# Designing a minibinder against a colicin D immunity protein domain

The target is a colicin D immunity protein domain-containing protein from Sphingobacterium.

Target sequence: MTKGSTNTENTNFQKYLDLIRGFLSKEITSSVFETRFLQLRREDSQWMKSFSDHKGYRILDTLFLDVDEYVPDELYDLRDQFNINESELRKRLSAHLILLEQILL

Starting binder: MSNKEKQYKKVEKLVEVAKKENFPSAIVSSLEKLVAENKAKEQYDILKKRVDYKKKFISPKLTELLEEFLELIKQ

Predicted starting complex, target first:
């Protein structure tokens, strides 16, 4: 990947996308995805710079809030309109993955 | 101080700590809305299960404050 890429932007951005792809392809479970996605965000020392410089990170920020709202189906309760289940999480990630992949191009 | 005022102040502290930790916290945002709508107590059992699940992803300080909030609304 040579055009439109920088080492800093693509290294971490690609890692987030790989996790999303792994989850949507069912290579990893929702529990594994939740853990790794949130851990990668927590460990990303360049987050604030990337967020200001890279519009893909605004999409990622929205998705981090979605993952934070997610609970497993056994904890999901219709009375709590602030939680999302795995089905809704998959919908939101699928809808945004197309946009995230276009940013790589 | 009324229980609602105590709830509001506890949520303000939660927001402050989550912001200082630069970590997204949808559960804290949910609590803001529930307190404003006077719905926190009726959702105690849901909130407790959610906090118990999510505490592995949040700091010990946020966990402590969330558990204090739960005790406040349990009454």
């Amino acid at each position: 990947m040579t055009k439109g890429s920088t080492n800093t932007e693509n290294t971490n951005f690609q890692k987030y996308l790989d996790l999303i792809r792994g989850f949507l392809s069912k290579e990893i479970t929702s529990s594994v995805f939740e853990t790794r996605f949130l851990q990668l965000r927590r460990e990303d020392s360049q987050w604030m710079k990337s967020f200001s410089d890279h519009k893909g990170y605004r999409i990622l920020d929205t998705l981090f809030l979605d993952v934070d709202e997610y609970v497993p189906d056994e904890l999901y309760d219709l009375r709590d309109q602030f939680n999302i289940n795995e089905s809704e999480l998959r919908k939101r990630l699928s809808a945004h993955l197309i946009l995230l992949e276009q940013i790589l191009l | 101080m009324s229980n609602k005022e105590k709830q509001y102040k506890k949520v303000e502290k939660l927001v402050e700590v989550a912001k200082k930790e630069n970590f997204p916290s949808a559960i804290v945002s949910s609590l803001e809305k529930l307190v404003a709508e006077n719905k926190a107590k009726e959702q105690y059992d849901i909130l407790k299960k959610r906090v118990d699940y999510k505490k592995k992803f949040i700091s010990p300080k946020l966990t402590e404050l969330l558990e204090e909030f739960l005790e406040l609304i349990k009454q």

Every structure and binding effect here is predicted by computer, not measured.

## N22Q, A26S and S30L

The binder's loop residue Asn22 makes a backbone hydrogen bond to target Arg41. In helix 2, Ala26 bonds through its backbone to target Asp68 and rests against Asp68 and Glu69, while Ser30 meets target Phe82. True or false: the N22Q, A26S, S30L mutant would outperform the starting binder?

True, by prediction, and it becomes the working design. Gln22 keeps its bond, Ser26 adds hydrogen bonding to target Asp68, and Leu30 covers Phe82. A hydroxyl suits a carboxylate and leucine suits an aromatic ring, so either may help.

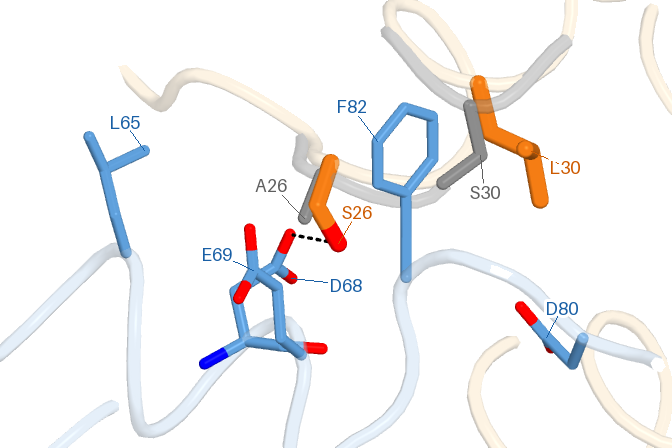
A26S and S30L near target Asp68, Glu69 and Phe82, with old side chains gray, new ones orange and target residues blue. Only one of the repeated predictions is pictured each time, with dashes for its possible hydrogen bonds; some don't hold up in repeat predictions, and the text doesn't count them.

## F23L, I27F and D45M

Loop residue Phe23 lies against target Leu38, Arg41 and Arg42. Ile27 in helix 2 grazes target Asp68, and Asp45 in helix 3 forms a salt bridge with target Arg79. Will this mutant bind worse?

Yes, far worse, the prediction says. No reliable complex emerges, so crowding at 27 and the lost charge at 45 are only suspects.

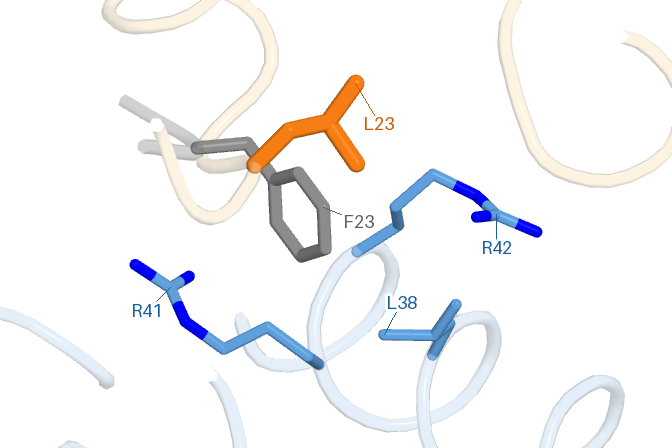
F23L near target Leu38, Arg41 and Arg42.

## S26N, D45Q and S59N

Ser26 hydrogen-bonds to target Asp68, Asp45 pairs with target Arg79, and loop residue Ser59 brushes target Arg42. Which word fits this mutant's predicted binding, stronger or weaker?

Weaker, by a wide margin. Its placement is uncertain, but asparagine may be too large for serine's spot, and glutamine cannot form a salt bridge.

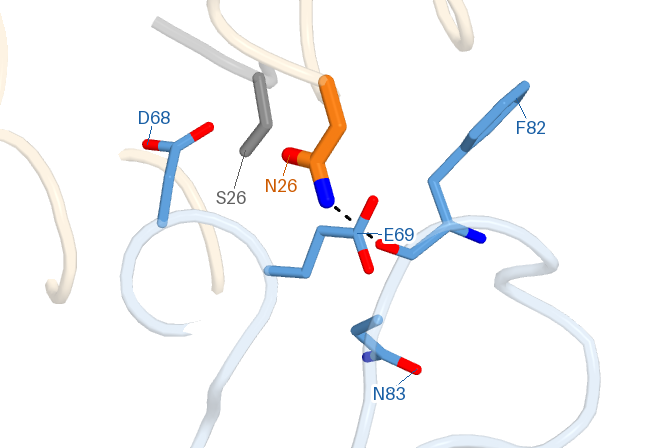
S26N beside target Asp68 and Glu69.

## S26N, R50W and F57D

Ser26 holds target Asp68. In helix 3, Arg50 pairs with target Asp80, while Phe57 covers target Glu34, Thr35 and Leu38 and bonds through its backbone to Arg42. What do these changes do to binding?

Predicted binding becomes much weaker, with no dependable arrangement. Plausibly, tryptophan leaves target Asp80 unpartnered and aspartate repels target Glu34.

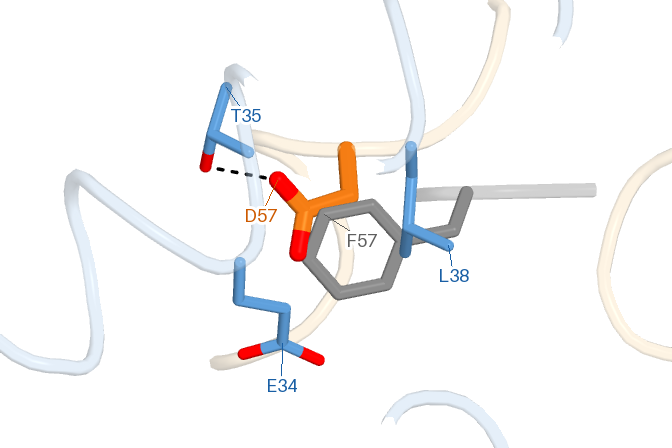
F57D near target Glu34, Thr35 and Leu38.

## L30I, I46V and K54L

Leu30 touches target Phe82. In helix 3, Ile46 meets target Asp77, Arg79 and Asp80, while Lys54 pairs with target Glu34 and hydrogen-bonds to the backbone of Val67, Asp68 and Tyr70. True or false: this mutant would beat the working design?

False; it is predicted to fall far short, and its position is unresolved. Leucine can make none of lysine's polar bonds, a likely cause.

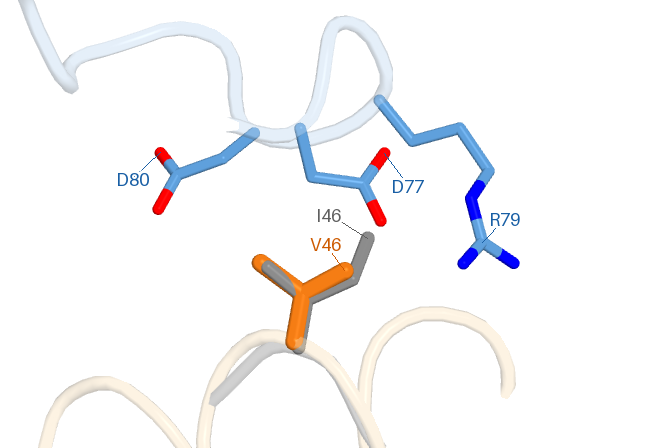
I46V, laid onto the earlier design's pose, near target Asp77, Arg79 and Asp80.

## F23A, K33A and I58V

Phe23 contacts target Leu38, Arg41 and Arg42, Lys33 in helix 2 leans on target Phe82, and loop residue Ile58 skims target Arg42. Is this mutant going to bind worse?

Yes, it is modelled as worse. Ala23 and Val58 lose steady contact, Ala33 hardly reaches target Gln81, and the backbone bonds from Gln22 and Ser26 disappear. Lys49 gains a salt bridge with target Asp77 but nears the like-charged Arg79. The combined losses probably outweigh the gains.

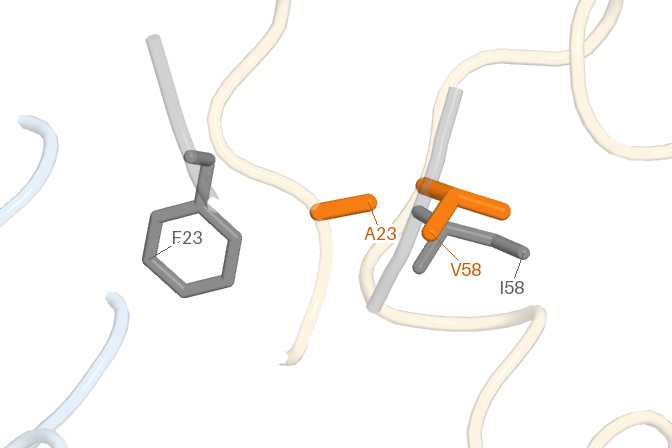
F23A and I58V, with the old binder laid onto the new pose and no target residue close enough to draw.

## L30K, K54M and F57K

Leu30 sits on target Phe82, Lys54 binds target Glu34 and nearby backbone, and Phe57 covers target Thr35 and Leu38. Should we expect stronger or weaker binding?

Much weaker binding is predicted. Met54 just grazes target Asp68, while Lys57 takes over the bonds to Glu34 and the Val67 and Tyr70 backbone. Lys30 trades target Phe82 for a salt bridge with Asp80, and Asp45 loses its own. New charge pairs apparently cannot replace the original packing and bonds.

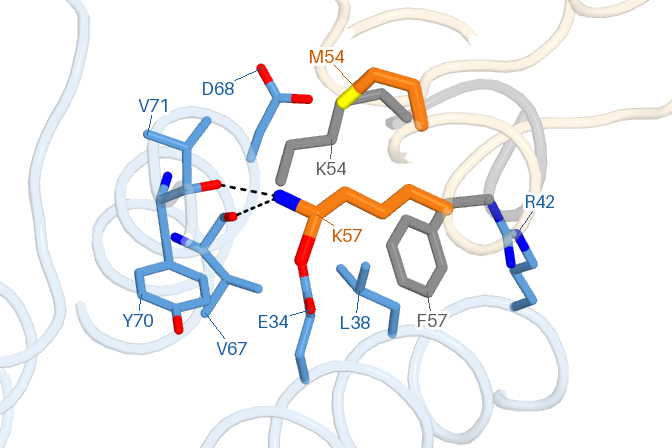
F57K and K54M near target Glu34, Leu38, Val67, Asp68 and Tyr70.

## I27K, L30F and Y53H

Ile27 lightly touches target Asp68 and Leu30 meets target Phe82. Tyr53, in helix 3, hydrogen-bonds to target Glu34 and lies against Pro72 and Leu75. What follows for binding?

It weakens sharply in the prediction, leaving no trustworthy complex. Histidine may be too short to span tyrosine's partners, though either other change could be responsible.

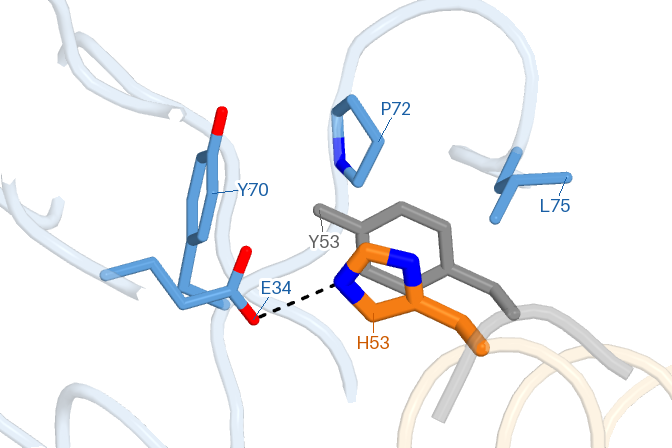
Y53H near target Glu34, Pro72 and Leu75.

## D45E, K54F and I58L

Asp45 pairs with target Arg79, Lys54 bonds to target Glu34 and nearby backbone, and Ile58 brushes target Arg42. True or false: this mutant would outdo the working design?

False; it is computed to do far worse, with no settled binding position. The changes at 45 and 58 are conservative, so suspicion falls on putting a nonpolar ring among the oxygens that Lys54 serves.

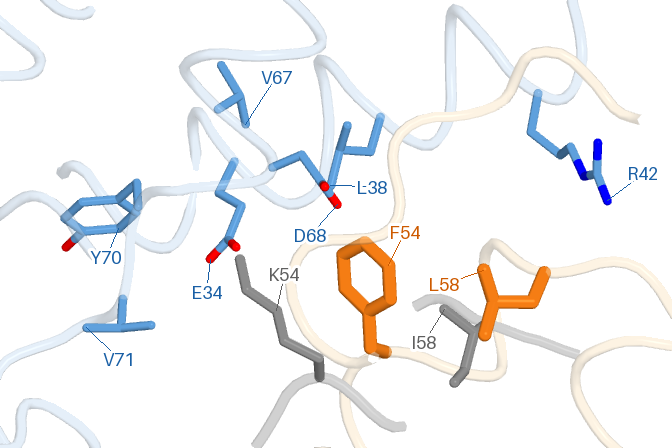
K54F and I58L near target Glu34, Arg42, Val67, Asp68 and Tyr70.

## Q22R, K33Q and Q43M

Gln22 makes a backbone bond to target Arg41, Lys33 rests on target Phe82, and Gln43 in helix 3 hydrogen-bonds to the backbone of target Arg79. Will this mutant bind worse?

No, it is predicted to bind better and becomes the working design. Gln33 keeps target Phe82 and adds a hydrogen bond to Gln81. Met43 lies along target Arg79, while Arg22 only skims Arg41. Ser29 and Lys49 also settle against target Phe82 and Leu75, respectively. A closer fit here may explain the gain.

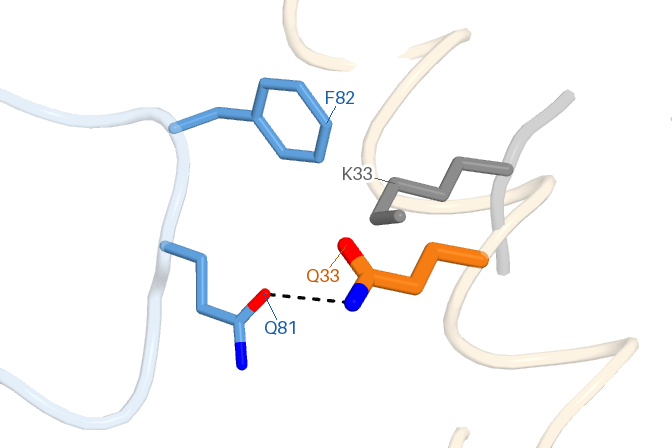
K33Q beside target Gln81 and Phe82.

## Q33N, M43T and R50K

Gln33 engages target Gln81 and Phe82, Met43 touches target Arg79, and Arg50 contacts target Val71 and pairs with Asp80. Is binding stronger or weaker?

Far weaker, as modelled. Lys50 pairs with target Glu69 and Asp80 and bonds to Asn83, but Asn33 and Thr43 lose steady contact, probably because they are too short. Ser26 also loses its backbone bond.

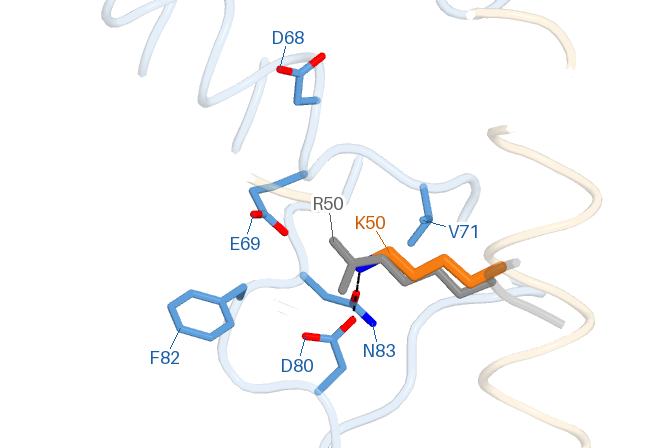
R50K near target Glu69, Asp80 and Asn83.

## V11A, Q33V and L34A

Val11 in helix 1 and Leu34 in helix 2 have no lasting target contact, while Gln33 meets target Gln81 and Phe82. How does binding respond?

It is predicted to weaken. Val33 still touches target Phe82 but cannot hydrogen-bond to Gln81, and Phe23 slips off target Leu38 and Arg42. The alanines may also loosen the binder's own packing.

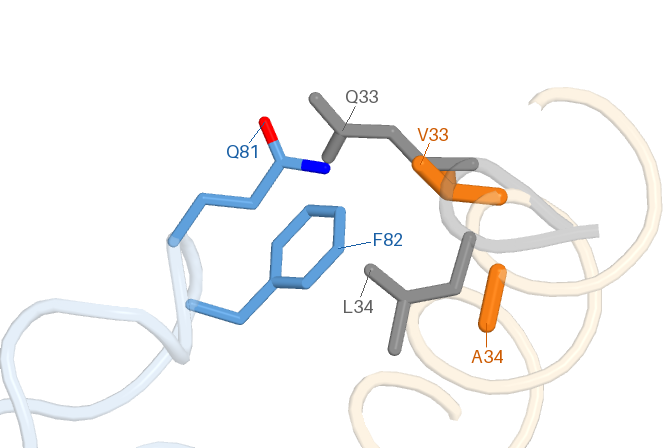
Q33V and L34A near target Gln81 and Phe82.

## Q33M, K49R and F57M

Gln33 bonds to target Gln81, Lys49 in helix 3 touches target Leu75, and Phe57 covers target Glu34, Thr35 and Leu38. True or false: this mutant would surpass the working design?

False; it trails badly in the prediction. Arg49 adds a bond to the backbone of target Glu74, but Met33 touches Gln81 without bonding and Met57 misses Thr35. The amide and ring may matter, though such modest losses hardly explain so large a drop.

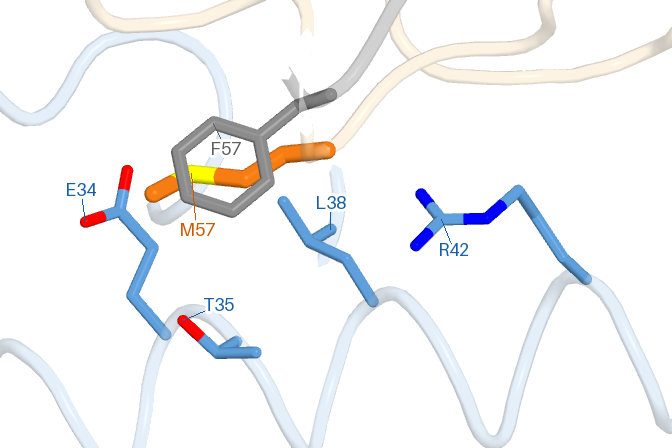
F57M near target Glu34, Thr35, Leu38 and Arg42.

## L30Y, I46V and Y53M

Leu30 now touches target Asp80 and Phe82, Ile46 meets target Asp77 and Arg79, and Tyr53 spans target Glu34, Pro72 and Leu75. Is this mutant going to bind worse?

Yes, much worse by prediction, and it finds no convincing position. Methionine lacks tyrosine's ring and hydroxyl, and Tyr30 may be too bulky.

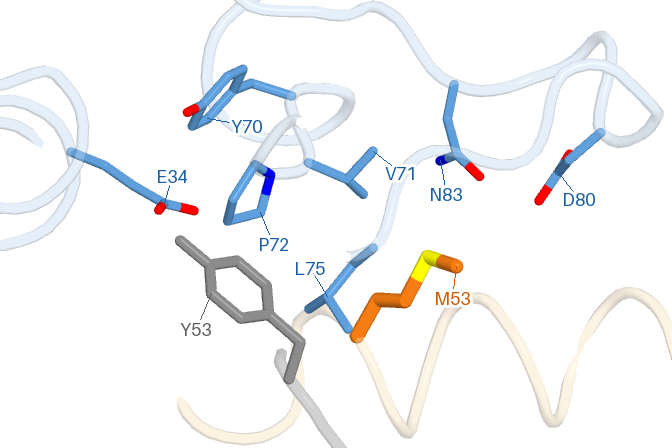
Y53M near target Glu34, Pro72 and Leu75.

## F23A, S29K and R50K

Phe23 rests on target Leu38 and Arg42, Ser29 in helix 2 touches target Phe82, and Arg50 contacts target Val71 and Asp80. Which word applies, stronger or weaker?

Stronger, in the prediction, making this the working design. Lys50 keeps both partners and adds a bond to the backbone of target Phe82, while Lys29 lies against that residue. These lysines may suit the acidic surface, outweighing Ala23's lost contacts and Phe57's lost backbone bond. F23A and R50K each appeared in a weaker mutant, so their context evidently matters.

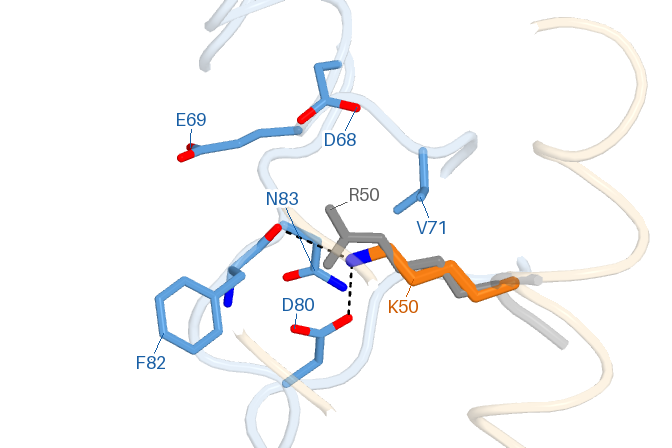
R50K near target Val71, Asp80 and Phe82.

## P24N, L30I and K54M

Loop residue Pro24 touches target Asp68, Leu30 meets target Asp80 and Phe82, and Lys54 bonds to target Glu34 and nearby backbone. What happens to binding?

Predicted binding drops steeply, without a credible complex. Losing Lys54's charge is again a likely cause, although removing proline may also loosen the loop.

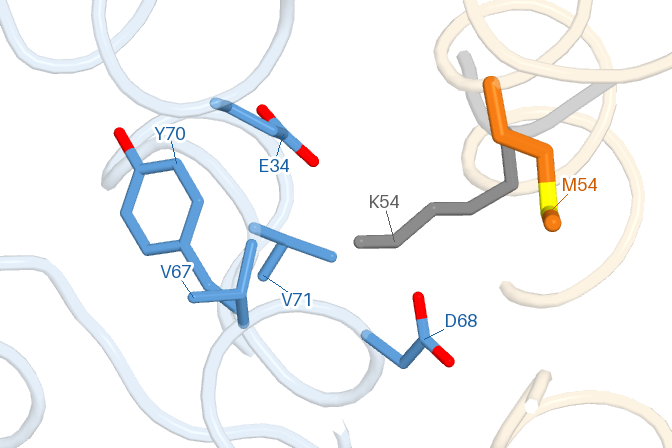
K54M near target Glu34, Val67, Asp68 and Tyr70.

## What the target wants

The best design carries N22R, F23A, A26S, S29K, S30L, K33Q, Q43M and R50K. It has a confidently modelled interface and is predicted to bind far better than the start.

Final binder: MSNKEKQYKKVEKLVEVAKKERAPSSIVKLLEQLVAENKAKEMYDILKKKVDYKKKFISPKLTELLEEFLELIKQ

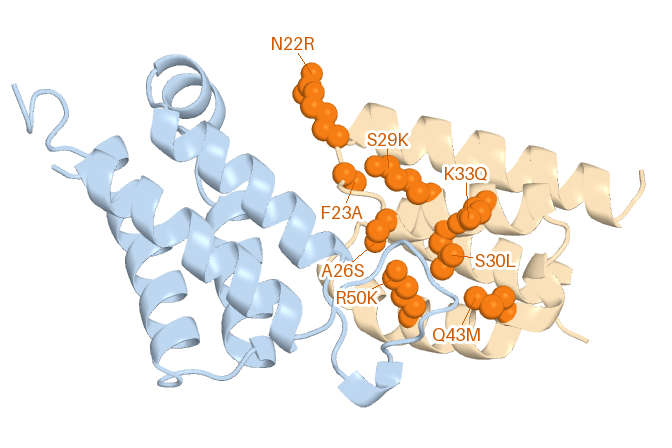
The final complex, with the target pale blue, the binder pale orange and changed side chains as orange spheres.

On the binder's helix 3, the predictions favor lysine at 54 for target Glu34 and the backbone of Val67, Asp68 and Tyr70, flanked by aromatic Tyr53 and Phe57. They also favor a positive charge at 50 for target Asp80 and a long side chain at 43 for target Arg79.

On helix 2, they favor a small hydroxyl at 26 for target Asp68, with Lys29, Leu30 and Gln33 around target Phe82 and the glutamine reaching Gln81. The ring at 23 appears dispensable.

They disfavor nonpolar residues at 54, replacing the rings at 53 or 57, asparagine at 26, other shapes at 30 and shorter side chains at 33. Because every mutant combines changes, each preference remains an inference.